The binder covers a largely nonpolar patch on a DUF2384 domain-containing protein from Georgenia, formed by a tryptophan-bearing helix and neighbouring loops.

Target: MAVSERWKALIGPFYTSVDLEWWLGLSEQRIRRRVRAGELLAVRDRSGEAHFPVWQFHPDGRVIEGLSDVWRALGERSAVEKARWMRRSRPDLGGRCPVEALAHAHPADVRTIVAMAAADEVTWAQ

Starting 63-residue minibinder: MTEKEYYEEIKKKLKEKLKEYGVSESEIEKWAKKVVKIFFLAGNTPEMAVENGVKAFIKRLKK

Backbone model:
Amino acid sequence: MAVSERWKALIGPFYTSVDLEWWLGLSEQRIRRRVRAGELLAVRDRSGEAHFPVWQFHPDGRVIEGLSDVWRALGERSAVEKARWMRRSRPDLGGRCPVEALAHAHPADVRTIVAMAAADEVTWAQ
Amino acid sequence: MTEKEYYEEIKKKLKEKLKEYGVSESEIEKWAKKVVKIFFLAGNTPEMAVENGVKAFIKRLKK
Repeated sequence: MAVSERWKALIGPFYTSVDLEWWLGLSEQRIRRRVRAGELLAVRDRSGEAHFPVWQFHPDGRVIEGLSDVWRALGERSAVEKARWMRRSRPDLGGRCPVEALAHAHPADVRTIVAMAAADEVTWAQ
Repeated sequence: MTEKEYYEEIKKKLKEKLKEYGVSESEIEKWAKKVVKIFFLAGNTPEMAVENGVKAFIKRLKK
């Protein structure tokens, strides 16, 4: 596996911006705005090209509610670190990863998962 | 289900769903490839993929 693709195996698979324009009917400018606002998750490669993890989307194209809040709560961790955290199964979520838990969460559960991210972020840099 | 089997099922369902729009066989094939690209890797069933893919296609036709 080429070194430049190792993070893709860890976080992927991915959509491109063109995939999202086709699927969601969004302009490139709107996609960039949603990424900047934290409403869409993007991981950039060394060339600056945006890659959008497929696991953030419901089948109808909506981003999973609460996911952007979790992403923000993980603070200044790298995108790889955040994605790993979000995809790792956890005993305190019944063996589900945070993404799976958020996809089916009640609002109270969303706040709990966000709090878990914030707590882990505090101890992460230590 | 293999990606080839998925593609053939998508193509069949798109023909059925888009019959009234007079879409050519070559356009059906192009759309089927896009649907597979979006939904196969995400683990969606052909039924879910066609449902969501057709919505995107029809929105573009209405322009």

The target's helix presents D19, W22 and W23, flanked by P13, F14 and Y15 in one loop and P59 in another. The binder meets them mainly with its second and third helices. All structures and effects here are computed predictions, judged at the interface, rather than measurements. Each mutant is compared with the parent sequence, the best design so far.

## I38Y/F39I

Following I38Y/F39I, how does predicted binding compare with the parent sequence? It is worse, and the mutant has no reliable pose. In the parent's second helix, I38 lies against target Y15, D19, W22 and W23, while F39 touches W23. Tyrosine may crowd this central spot, or isoleucine may poorly replace the ring; the effects cannot be separated.

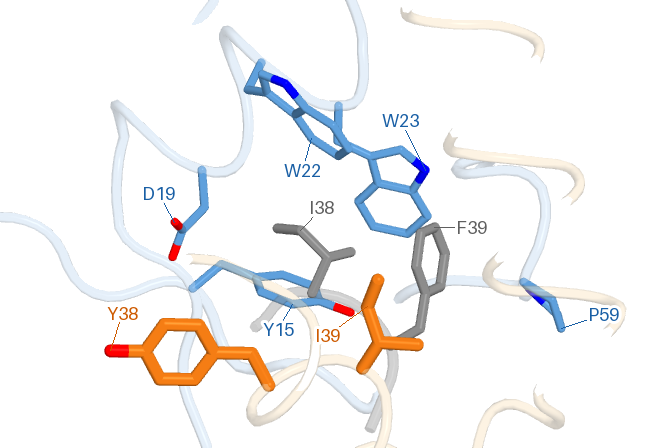
I38Y/F39I overlaid on the parent's pose near target Y15, D19, W22 and W23, with old side chains gray, new ones orange and target residues blue. The close-ups each come from a single predicted structure, whose polar contacts are dashed; the discussion ignores those that don't recur across predictions.

## K59R

Is predicted binding impaired by K59R? Not at all; it is greatly enhanced. The lysine, in the binder's third helix, has no consistent contact. Arginine hydrogen-bonds to the backbone of target W22 and W23 and rests against G25. Its guanidinium group offers several donors, which probably suits the carbonyls exposed where the target's helix ends. Binder N52 also gains a hydrogen bond to target W23. The edit is carried forward.

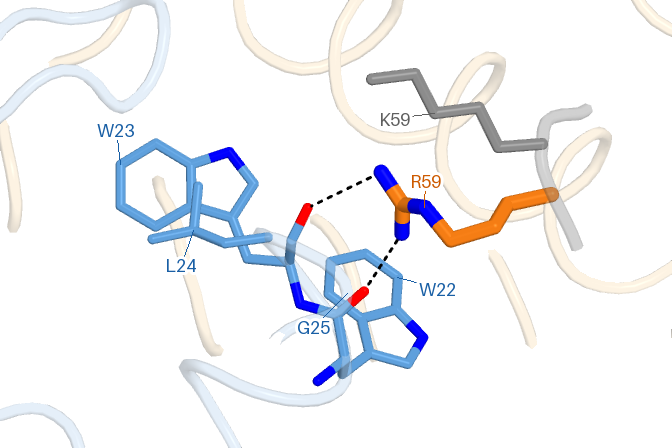
K59R beside target W22, W23, L24 and G25.

## N44W

Is the target expected to be bound less tightly after N44W? Yes, less tightly. In the loop between the binder's second and third helices, asparagine hydrogen-bonds to the backbone of target P59. Tryptophan touches target W23, H58 and P59 but gives up that bond, and binder N52 loses its hold on W23. The added bulk apparently fails to repay these losses.

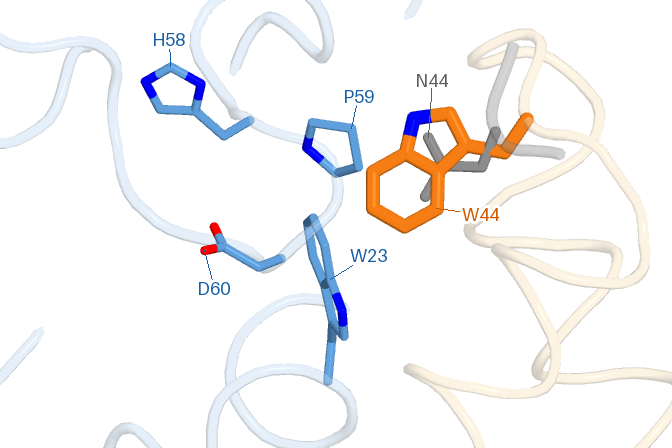
N44W near target W23, H58, P59 and D60.

## K37R

Is the K37R mutant predicted to bind more strongly? No, more weakly. Arginine keeps this second-helix position's salt bridge to target D19 and adds packing against it. However, binder V35 and F39 lose contact with target W22, and N52 loses its bond to W23, which may outweigh the local gain.

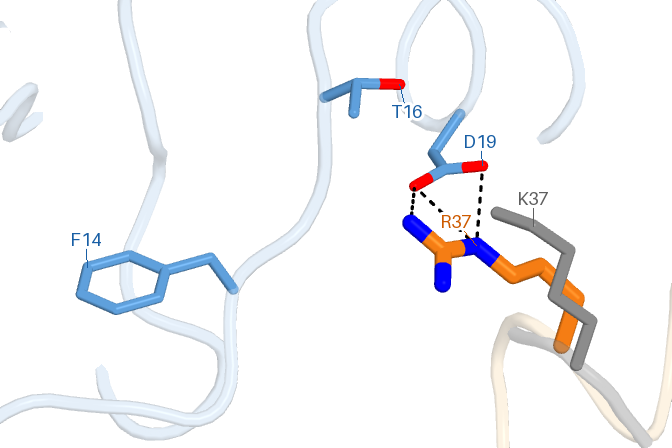
K37R with target F14, T16 and D19.

## K34N/R60L

Does K34N/R60L improve predicted affinity? No, it drops. In the binder's second helix, N34 still touches target W22 but cannot keep the lysine's salt bridge to D19. In the third, L60 only grazes W22, where arginine lay against it. Either loss could contribute.

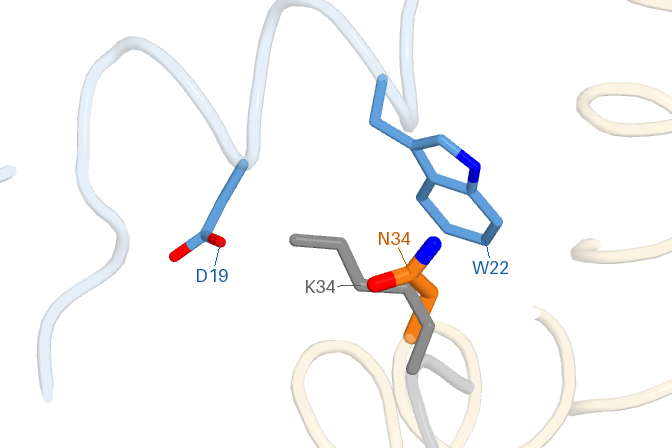
K34N beside target D19 and W22.

## W31H/A56I

How would W31H/A56I change the modelled interaction? It would strengthen it. Histidine keeps the second-helix contact with target W22 using a smaller ring. In the third helix, alanine touches only W22, whereas isoleucine reaches W23 too. Fuller nonpolar cover of both rings is a plausible explanation, though neither edit is tested alone. Both join the parent sequence.

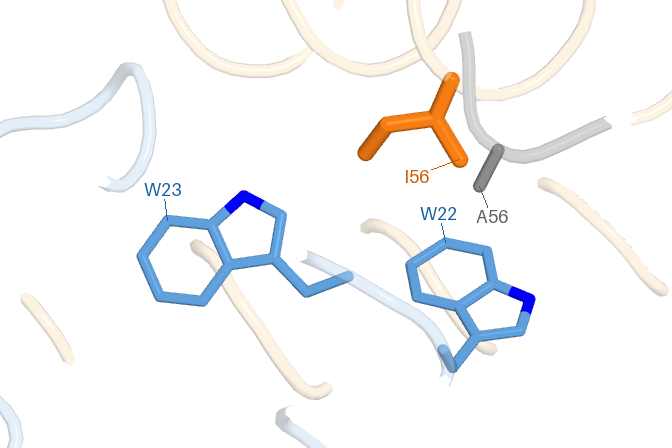
A56I against target W22 and W23.

## N44W on the updated parent

Following N44W, how does predicted binding compare with this parent? It is worse. The loop asparagine now simply rests on target P59, and tryptophan adds H58 with no other contact changing. A lost hydrogen bond therefore cannot be the whole story for this edit, and the contacts leave the decline unexplained.

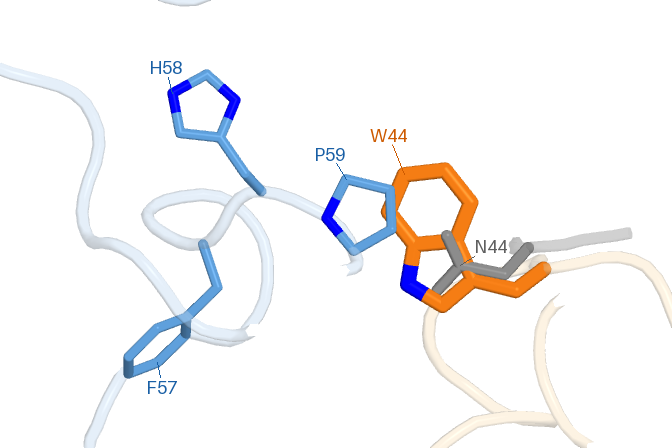
N44W near target F57, H58 and P59.

## K37I/F39P

Is predicted binding impaired by K37I/F39P? Yes, severely, and no dependable pose emerges. Isoleucine removes the charge that pairs with target D19. Proline removes a ring lying against target W23 and P59, and may distort the binder's second helix. Either could be responsible.

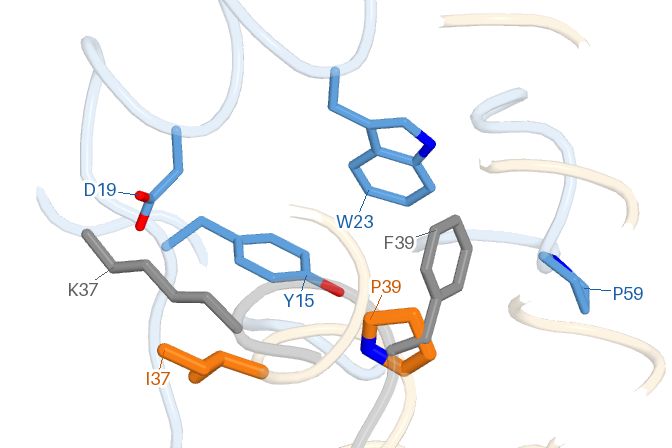
K37I/F39P overlaid on the parent's pose near target Y15, D19, W23 and P59.

## K37M

Is the target expected to be bound less tightly after K37M? Yes, far less tightly. Methionine resembles lysine in length but is uncharged, and it loses both the salt bridge and the packing with target D19. The binder gains contacts with target Y15 while its N44 and M48 leave target P59. This single edit suggests that the charge pair helps anchor the whole interface.

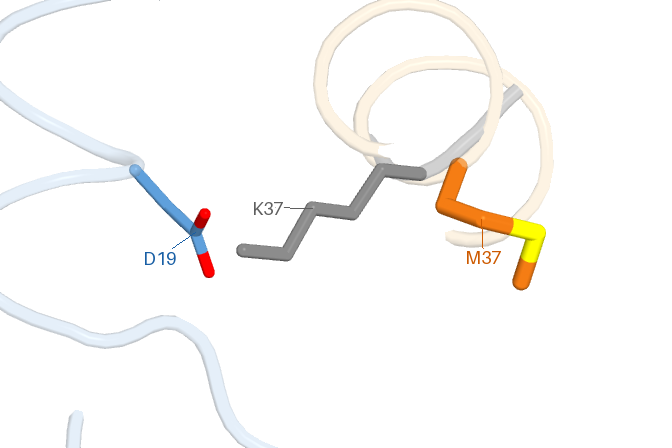
K37M beside target D19.

## N44L/I56V

Is the N44L/I56V mutant predicted to bind more strongly? No, it appears comparable, so the parent stays. Leucine keeps the binder loop's contact with target P59, and the smaller valine still spans target W22 and W23. Binder N52 gains hydrogen bonds while R60 leaves target W22, changes that may offset each other.

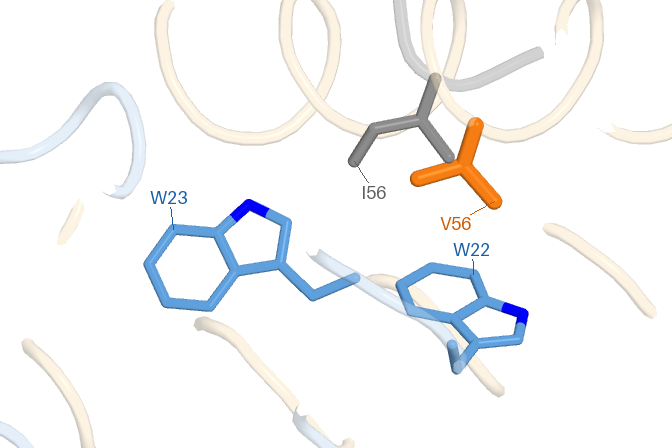
I56V against target W22 and W23.

## K37R/L41P

Does K37R/L41P improve predicted affinity? Yes, it improves. R37 retains the salt bridge to target D19 and adds a hydrogen bond to the backbone of F14. Proline, near the end of the binder's second helix, keeps leucine's contact with target P13. K37R alone fared worse on an earlier parent and lacked the F14 bond, so proline or the intervening edits may help position the arginine. Both edits are carried forward.

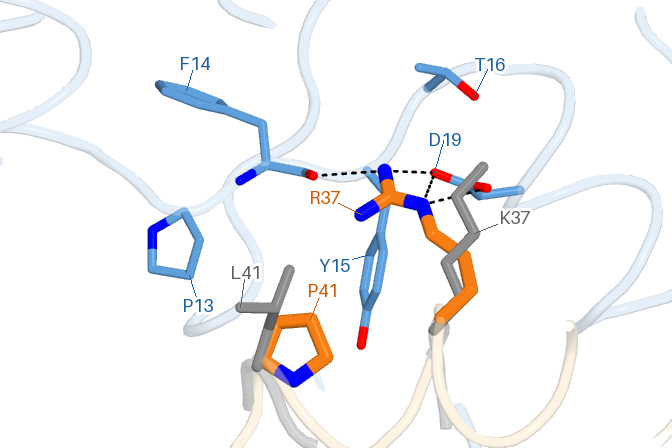
K37R/L41P along target P13, F14, Y15, T16 and D19.

## S24T/N44W

How would S24T/N44W change the modelled interaction? It would weaken it. Binder loop position 24 makes no lasting target contact as either serine or threonine. N44 now only brushes target P59, while tryptophan lies against H58 and P59. The contacts do not account for the loss, though it matches the earlier tryptophan mutants.

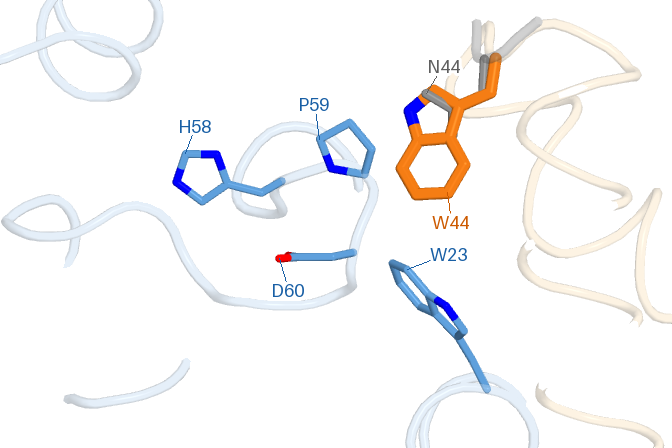
N44W near target W23, H58, P59 and D60.

## N44W without S24T

Following N44W alone, how does predicted binding compare with the parent sequence? It is worse again, so the decline does not require S24T. Tryptophan touches target P59 more fully than asparagine does, to no benefit. Perhaps the binder's loop accommodates so large a ring poorly.

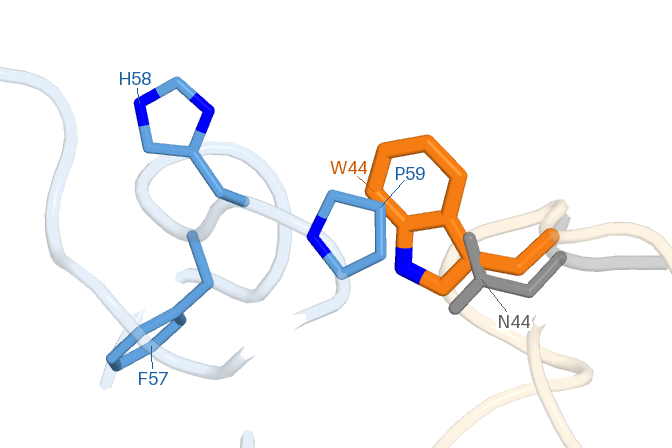
N44W beside target F57, H58 and P59.

## A42S/M48F

Is predicted binding impaired by A42S/M48F? No, it is preserved, and the parent stays. Serine, like alanine, only skims target Y15 and V54 from the binder's second helix. In the third, phenylalanine takes over methionine's contact with target P59. Binder R37 loses its bond to target F14 with little net effect.

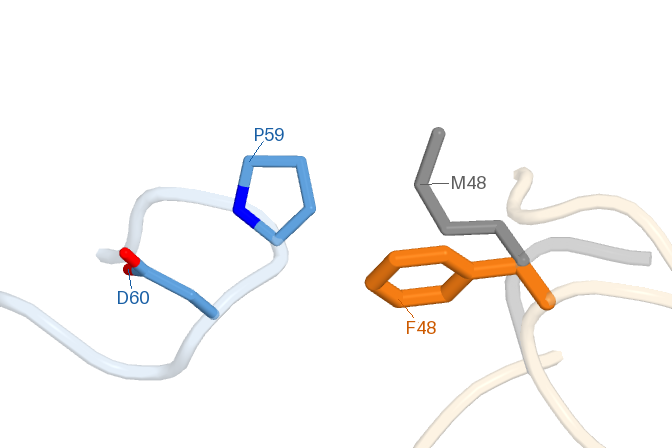
M48F beside target P59 and D60.

## K34R/M48F

Is the target expected to be bound less tightly after K34R/M48F? No, about equally tightly, and neither edit is kept. Binder R34 lies on target W22 as lysine does, and F48 again covers target P59. Both swaps preserve the kind of contact made, although the bond from binder R37 to target F14 again disappears.

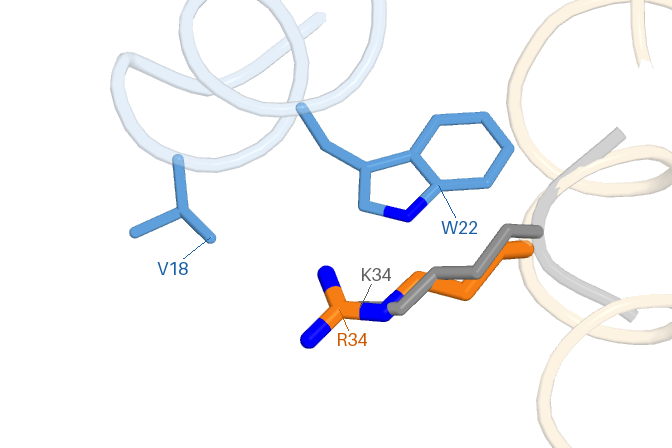
K34R near target V18 and W22.

## K34N/F39Y

Is the K34N/F39Y mutant predicted to bind more strongly? No, it appears comparable, leaving the parent unchanged. Binder N34 still touches target W22, and here the lysine has no salt bridge to lose. Tyrosine keeps the ring against target W23, reaches P59, and hydrogen-bonds to W23 and the P59 backbone. Those gains may be cancelled as binder R37 loses its F14 bond and its packing on D19.

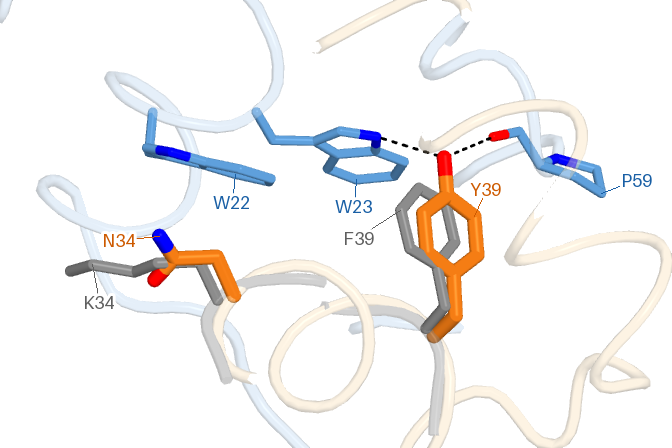
K34N/F39Y with target W22, W23 and P59.

## What the target wants

The best design carries W31H/K37R/L41P/A56I/K59R. It has a confidently modelled interface and is predicted to bind far better than the start.

Final sequence: MTEKEYYEEIKKKLKEKLKEYGVSESEIEKHAKKVVRIFFPAGNTPEMAVENGVKIFIRRLKK

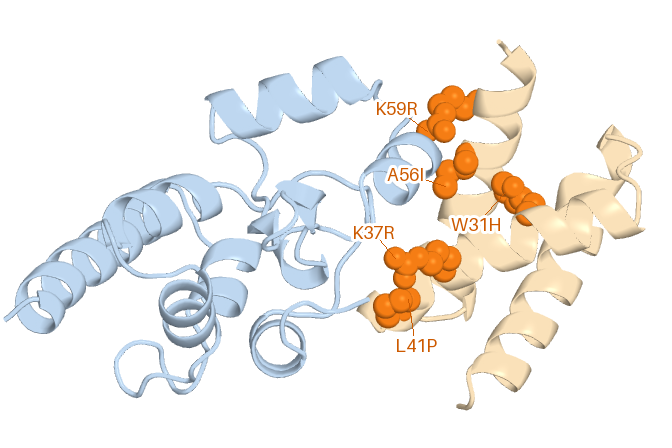
The final complex, with the target pale blue, the binder pale orange and side chains that differ from the start as orange spheres.

The predictions favor a binder that surrounds target W22 and W23. Binder I38, an aromatic ring at 39 and a branched nonpolar residue at 56 cover this pair, while H31, K34 and R60 flank W22. Two positive side chains appear to secure the patch: arginine at binder 59 for the backbone at the end of the target's helix, and a cation at 37 for target D19. Arginine at 37 is favored only in the later design, where it arrives with P41 against target P13.

At the edge, methionine or phenylalanine at binder 48 suits target P59. The predictions discourage removing the charge at 37, placing tryptophan at 44, and the paired edits I38Y/F39I, K37I/F39P and K34N/R60L. Extra contacts alone do not ensure better predicted binding.